Tuning a nanobody against a Brucella solute-binding protein

A valine on one of the target's helices sits in the middle of this binding site, surrounded by greasy nanobody side chains. The target is a Brucella solute-binding protein family 3/N-terminal domain-containing protein, possibly just one domain of it. All structures and binding effects here are model predictions, and experiments might show something different.

The target sequence: MIAQMTATPERAKTFLMTNPYGAYEMRFIAAKDMKVETLQDLAGKRISVPKGSTQDVAVSGYGIEGLEVVRFDDDALAMQALISGQVDATAAVATVAEDIIKKRNLTNLEIKKDVPIFTLYWSMATRKGSTELHQWLNNFIYYQEVTGRLNELHEKWIGGPIPGGKLPTF

The starting nanobody: QVQLQESGGGLVQAGGSLRLSCAGSGRSLSNMLMAWFRQAPGKEREFVSSIGGGGGKTVYRDSVKGRFTIARDNAANAVYLQMNSLKPEDTAVYYCAALDFRLPDLYWGQGTQVTVSS

Structure prediction before any mutation:
Amino acid sequence: MIAQMTATPERAKTFLMTNPYGAYEMRFIAAKDMKVETLQDLAGKRISVPKGSTQDVAVSGYGIEGLEVVRFDDDALAMQALISGQVDATAAVATVAEDIIKKRNLTNLEIKKDVPIFTLYWSMATRKGSTELHQWLNNFIYYQEVTGRLNELHEKWIGGPIPGGKLPTF
Amino acid sequence: QVQLQESGGGLVQAGGSLRLSCAGSGRSLSNMLMAWFRQAPGKEREFVSSIGGGGGKTVYRDSVKGRFTIARDNAANAVYLQMNSLKPEDTAVYYCAALDFRLPDLYWGQGTQVTVSS
Repeated sequence: MIAQMTATPERAKTFLMTNPYGAYEMRFIAAKDMKVETLQDLAGKRISVPKGSTQDVAVSGYGIEGLEVVRFDDDALAMQALISGQVDATAAVATVAEDIIKKRNLTNLEIKKDVPIFTLYWSMATRKGSTELHQWLNNFIYYQEVTGRLNELHEKWIGGPIPGGKLPTF
Repeated sequence: QVQLQESGGGLVQAGGSLRLSCAGSGRSLSNMLMAWFRQAPGKEREFVSSIGGGGGKTVYRDSVKGRFTIARDNAANAVYLQMNSLKPEDTAVYYCAALDFRLPDLYWGQGTQVTVSS
């Protein structure tokens, strides 16, 4: 059994994949008064990213007029550039950014929730032929979700509620 | 899982052309964002061009627009960068990247040297 694996068609060829039991989001973080409702709202803005990161490749590929990608050595420096006003936004894991905003009392900053960068969902994997275990795990995940326990654990250990309030099923 | 191998670099005179190739193995590249980055000695790695999965939206750094063309060949599991009207400023190691948004996974190639002499 593999406990933290994204379910994909490719992986389903090798494994029995459970429904997801967790997720995290990559989002833009910016000032509360900065409008980020569509990708086009980033036109003319400076966006910090860690060099060579998934954010770097994704944001660089948007092709938005006047968007400037500003690269830093790591996630912390990219976030500090936003905090210090060197850039207009940063791309980061939402729960990590939320924790930093809370701990440092950065009341002027927020997670922009209308423009996704990507979301990662976590599933478990069992061997092909382990159908009884697979069914048991799916039933277990289902009951944790409908009882609210899964969201409670997600808030405690990941740092925020389940994105969108509900996990996809397949 | 995905391995990327760049090729086609070399020495060329200013005004010349080169075609870089990025061959993928392990998985199909067809649904991935494919990108070229470059890094000159002593400088930061910088974005050059990208092509989206499926319909293939292309994006270019301003300094290469009109000179470079990115193309995807899903049958060959490869991405190409046609570089025309090359300038000494284009001298760099060129890296291919593949980003699968669904995972997400990011893969880098080993790089290929392009040198443009004046």

Numbering runs sequentially along each chain, without an antibody scheme. That valine is the target's V57, and the binder meets it with L33, F37, L99, L106 and W108. Each mutant is built on, and compared with, the best so far, which we'll call the working design.

If you try L33->Y and L106->I in the binder, what would you anticipate? A decline in predicted binding. Both leucines rest on target V57, and L106 also touches S53 and T54. The mutant has no reliable pose, so added bulk or altered branching is only a guess at the cause.

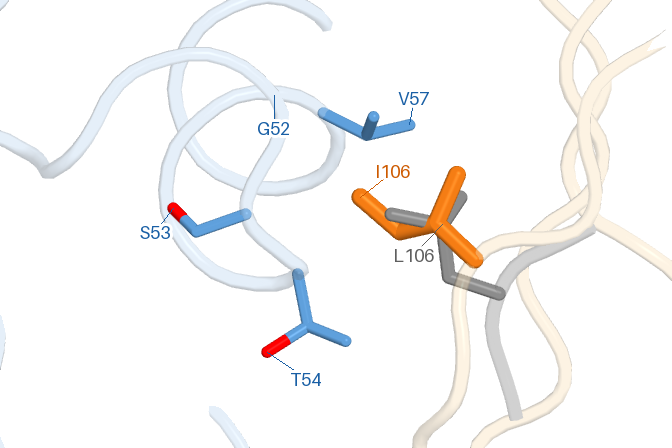
L106->I overlaid on the earlier pose near target S53, T54 and V57, with the old side chain gray, the new one orange and the target blue. In every panel, a dashed line is a polar contact in that particular model; the text counts only contacts that most of the models share.

Is a mutant with A35->L, R102->P and L103->F worth pursuing? No, it is predicted to bind worse. Binder A35 only grazes target V57, R102 has no lasting contact, and L103 lies against target T6 and T8. Larger side chains or a stiffer CDR3 could interfere, but the mutant's placement is too uncertain to tell.

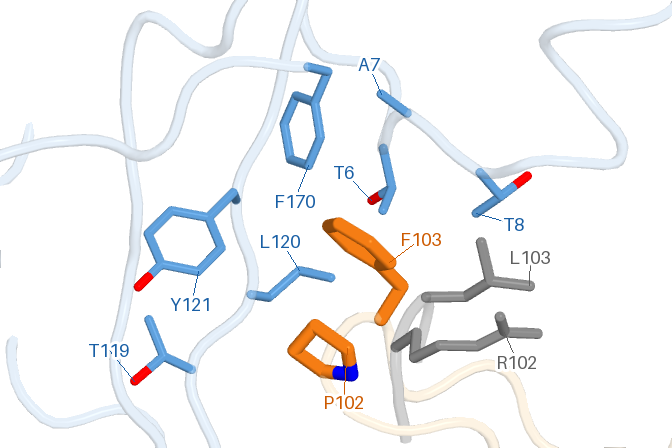
L103->F and R102->P near target T6, T8 and L120.

Suppose V59->I and L106->Y are present. Is this a poorer binder? Yes, according to the model. Binder V59 lies against target G61 and G63, while L106 covers the helix around V57. Both replacements are larger and may fit badly, though no dependable pose emerges to show it.

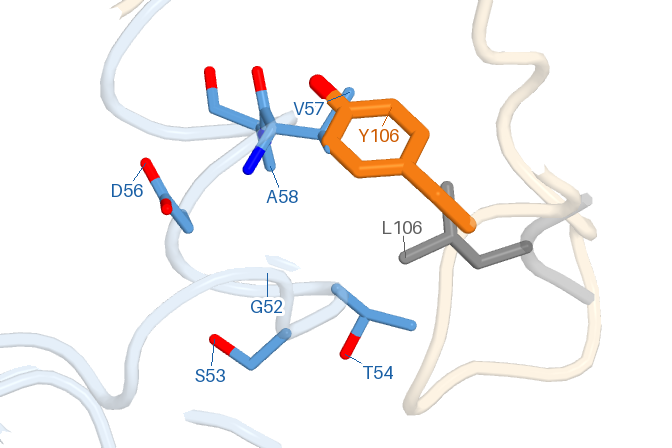
L106->Y overlaid on the earlier pose near target S53, T54 and V57.

How does T58->L stack up against the working design? Ahead in predicted binding, so it is kept. Neither side chain at this CDR2 position steadily touches the target. Elsewhere, binder L33 loses its packing on target V57 and L103 loosens from T8, so the contacts don't explain the gain.

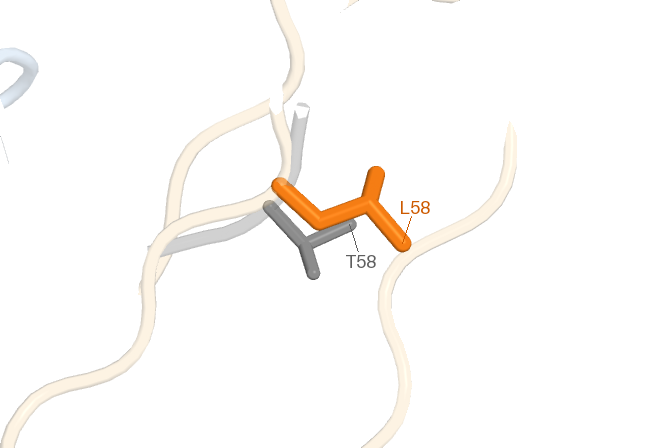
T58->L, with no target residue close enough to draw.

Which binds more strongly, the working design or a mutant with F101->Y, L103->H and L106->Y? The working design, by a wide predicted margin. Binder F101 sits against target A58 and F118, L103 now only brushes the target, and L106 covers V57. Each mutation adds polar atoms, which may suit greasy contacts poorly, but the model cannot place this mutant with confidence.

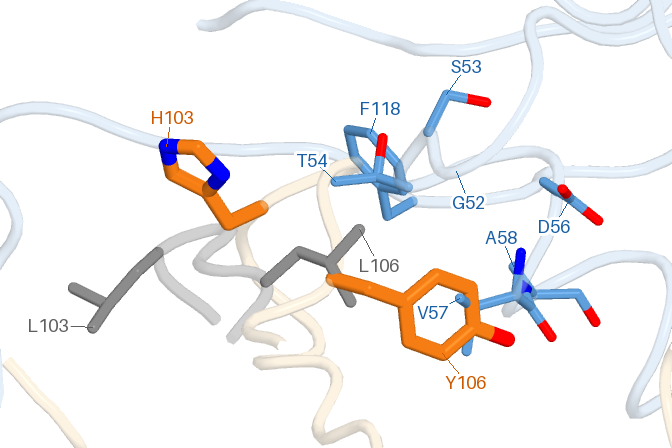
L106->Y and L103->H overlaid on the earlier pose near target T54, V57 and F118.

What would you expect from V59->S alone? A steep decline in predicted binding, with no trustworthy pose. Binder V59, in CDR2, rests on target G63. Glycine leaves its backbone open to close packing, and the smaller, polar serine probably covers it less well.

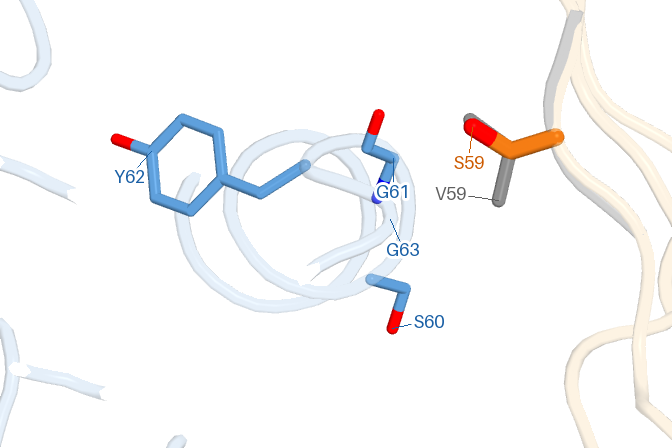
V59->S overlaid on the earlier pose near target G61, Y62 and G63.

Is P104->F with L106->N worth pursuing? No, predicted binding is far worse and the pose is uncertain. Binder P104 nestles against F118 and L120 on a target strand, where phenylalanine may be too large. Asparagine, meanwhile, brings a polar amide to L106's place beside target V57. Either could be responsible.

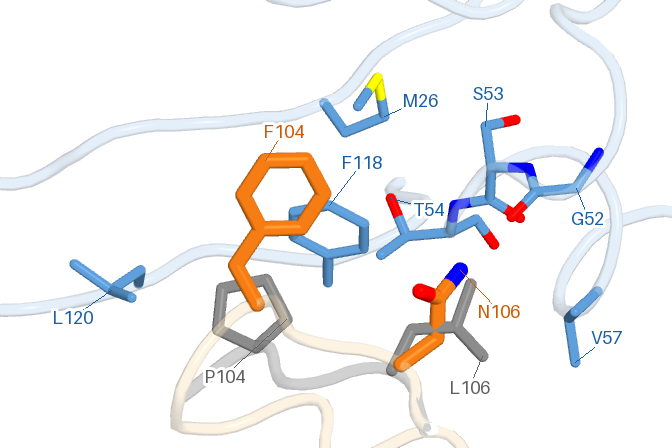
P104->F and L106->N overlaid on the earlier pose near target V57, F118 and L120.

Suppose the binder carries R102->S. Does it become poorer? No, it is predicted to bind better, and the mutation stays. The arginine skims target T6, P9 and L120, and the serine skims T6, T8 and L120. Shedding a long, charged side chain may let CDR3 settle more easily, but these faint contacts offer little evidence.

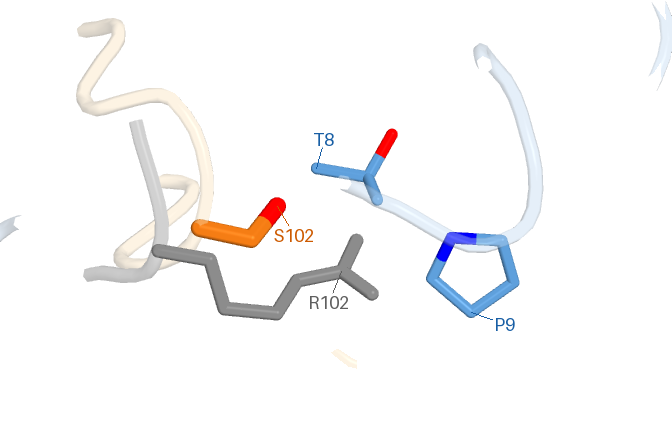
R102->S near target T8 and P9.

How does a mutant with M34->V, G55->S and L103->R compare? It comes out ahead in the model, and all three carry forward. Binder positions 34 and 55 make no steady contact before or after. At 103, the leucine's light touches give way to a salt bridge between arginine and target E10. That is an appealing explanation, but this mutant cannot separate the three effects.

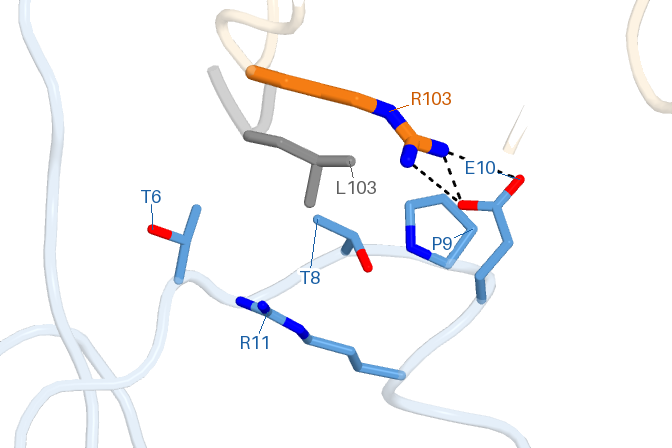
L103->R near target T8, E10 and R11.

Which binds more strongly, D105->E or the working design? Neither, as they look equivalent in the model. The mutation lengthens an acidic CDR3 side chain that has no stable target contact in either form. D105 stays.

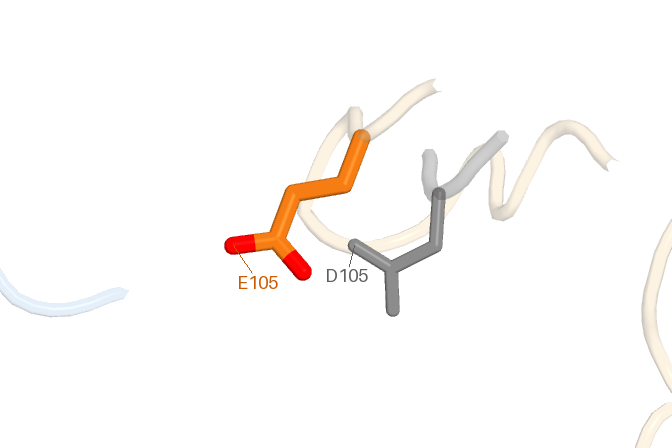
D105->E, with no target residue near enough to show.

What would you anticipate from K57->Y, V59->N and L99->I together? A large drop in predicted binding. Binder K57 hydrogen-bonds to the backbone of target Y62, V59 covers G63, and L99 spans T54, V57 and A58. All these contacts are put at risk together, and without a credible pose the blame can't be divided.

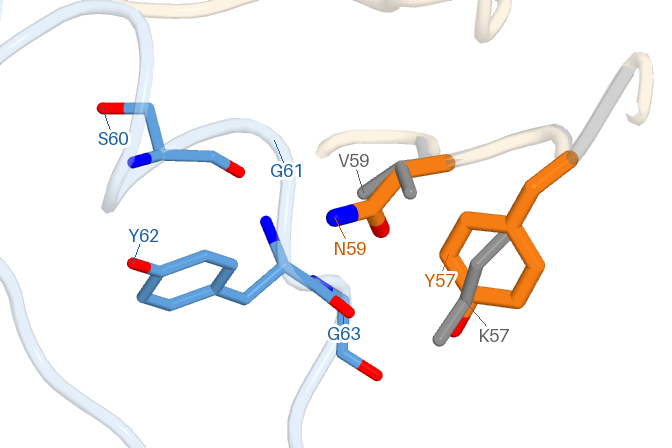
V59->N and K57->Y overlaid on the earlier pose near target G61, Y62 and G63.

Is L99->Y with R103->S worth pursuing? No, it is expected to bind far worse. Tyrosine may be too bulky for binder L99's seat on the target helix, and serine cannot reproduce R103's salt bridge to target E10. The pose is unreliable, so neither cause is established.

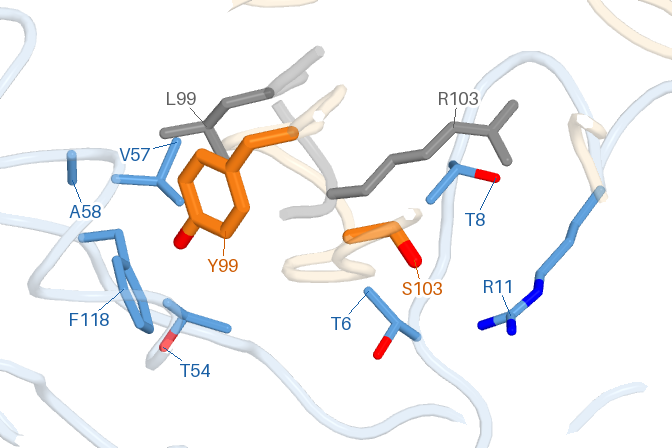
L99->Y and R103->S near target R11, T54, V57 and A58.

Suppose L29->I and P104->A are present. Is the binder poorer? No, it is predicted to be better, and both join the working design. Position 29, in CDR1, makes no steady contact either way. Alanine at 104 packs against target F118 and L120 just as proline does, so a small nonpolar side chain seems sufficient. The contacts don't reveal which mutation helps.

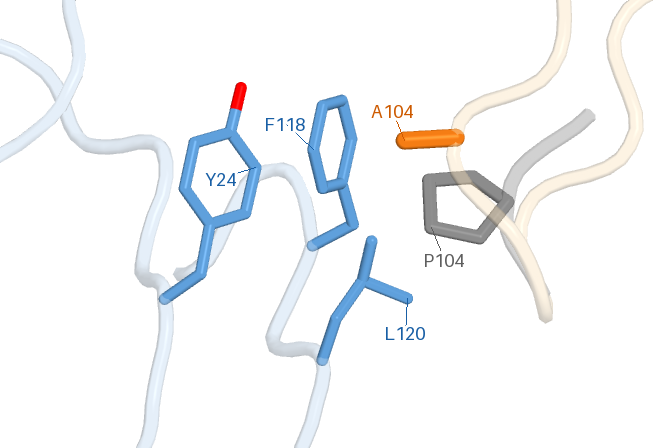
P104->A near target Y24, F118 and L120.

How does the reversal R103->L stack up? Roughly level in predicted binding, so R103 stays. The arginine pairs with target E10 but also sits near the like charge of R11, whereas leucine packs against T6 and T8. The two arrangements may be worth about the same, which cautions against crediting the earlier gain to the salt bridge.

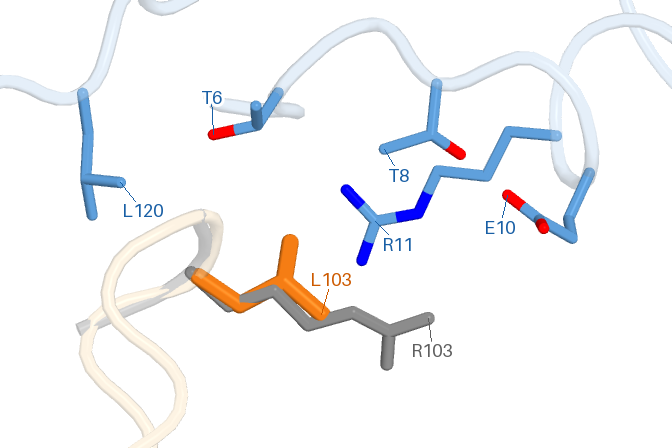
R103->L near target T6, T8, E10 and R11.

Which binds more strongly, the working design or a mutant with N31->T and G54->Y? The model puts them about even, and neither mutation is kept. These binder positions, in CDR1 and CDR2, have no steady target contact before or after, which may be why even a tyrosine is tolerated.

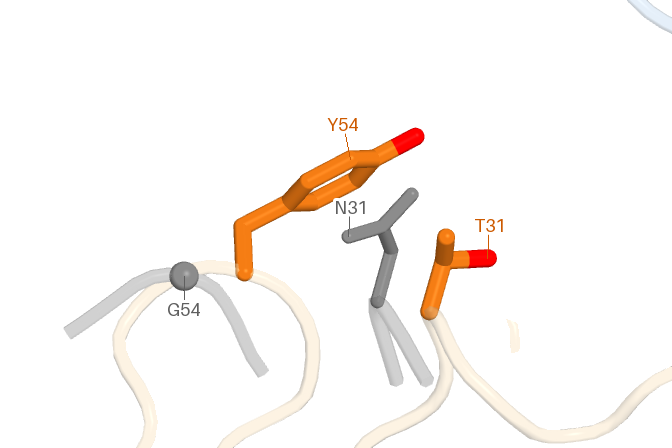
N31->T and G54->Y, with no target residue within drawing range.

What would you expect from K57->I, F101->L and L106->F? A sharp decline in predicted binding, with no settled pose. Isoleucine lacks binder K57's hydrogen-bonding side chain, leucine removes the ring beside target F118, and phenylalanine adds bulk near target V57. Any of these could contribute.

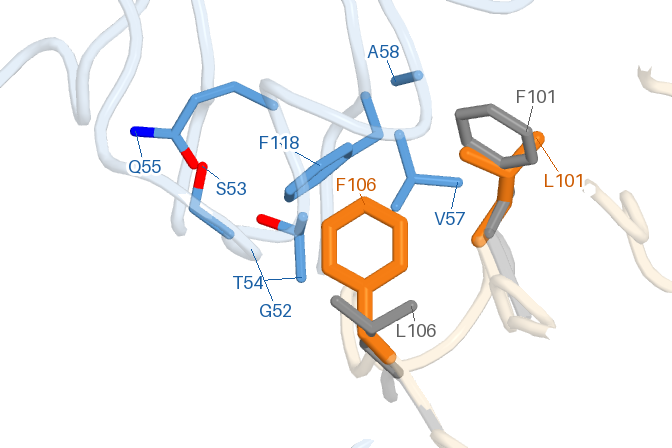
L106->F and F101->L overlaid on the earlier pose near target T54, V57, A58 and F118.

Is L99->V worth pursuing? No, it is predicted to bind far worse. Leucine at this CDR3 position reaches target T54, V57 and A58, while the shorter valine reaches only V57. Binder V59 gains contact with target G61, but R103 loses its salt bridge to E10. Leucine's reach seems to matter, perhaps for seating the whole loop.

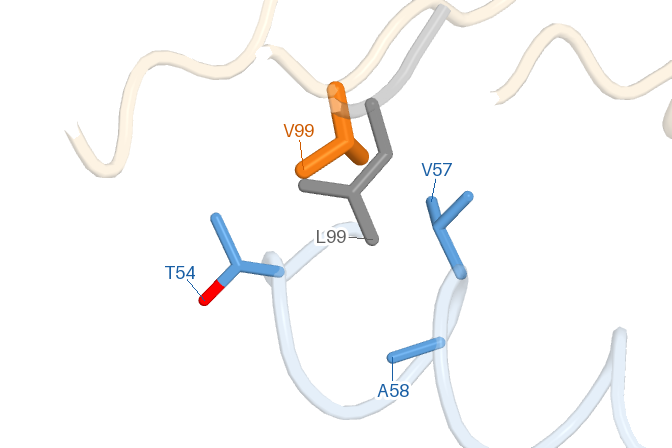
L99->V near target T54, V57 and A58.

The best design overall carries L29->I, M34->V, G55->S, T58->L, R102->S, L103->R and P104->A. Its predicted binding is far better than the start's, and its interface is modelled with confidence. Binder L33 is back against target V57, and the unmutated R27 now forms a salt bridge with target E10.

The final sequence: QVQLQESGGGLVQAGGSLRLSCAGSGRSISNMLVAWFRQAPGKEREFVSSIGGGSGKLVYRDSVKGRFTIARDNAANAVYLQMNSLKPEDTAVYYCAALDFSRADLYWGQGTQVTVSS

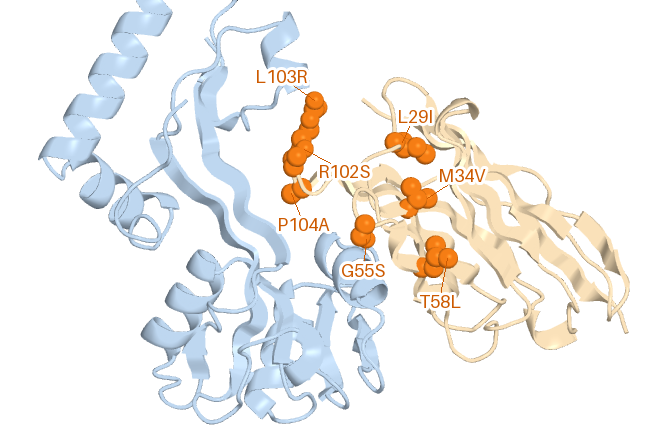
The final complex, with the target pale blue, the binder pale orange and side chains that differ from the start as orange spheres.

So what does this target want? The predictions favor a close-fitting nonpolar cover over its T54, V57 and A58, supplied by binder L99 and L106 with L33, F37 and W108 alongside. They favor valine at binder 59 against target G63, and the single mutations argue most clearly against shortening L99 or turning V59 into serine. Every mutant that changes binder K57, F101 or L106 also fares worse, though always with other mutations present, so the cautious choice is to keep the lysine for target Y62's backbone, the phenylalanine for F118 and the leucine for the helix.

At the edges, the predictions favor a small nonpolar residue at binder 104 against target F118 and L120, serine over arginine at 102, and either arginine or leucine at 103. Binder E44's salt bridge to target K51 persists, though it is never tested. The modelled gains come from the rim and from positions such as binder 58 that make no steady contact, while mutants that put bulkier or more polar side chains into the central patch consistently fall behind.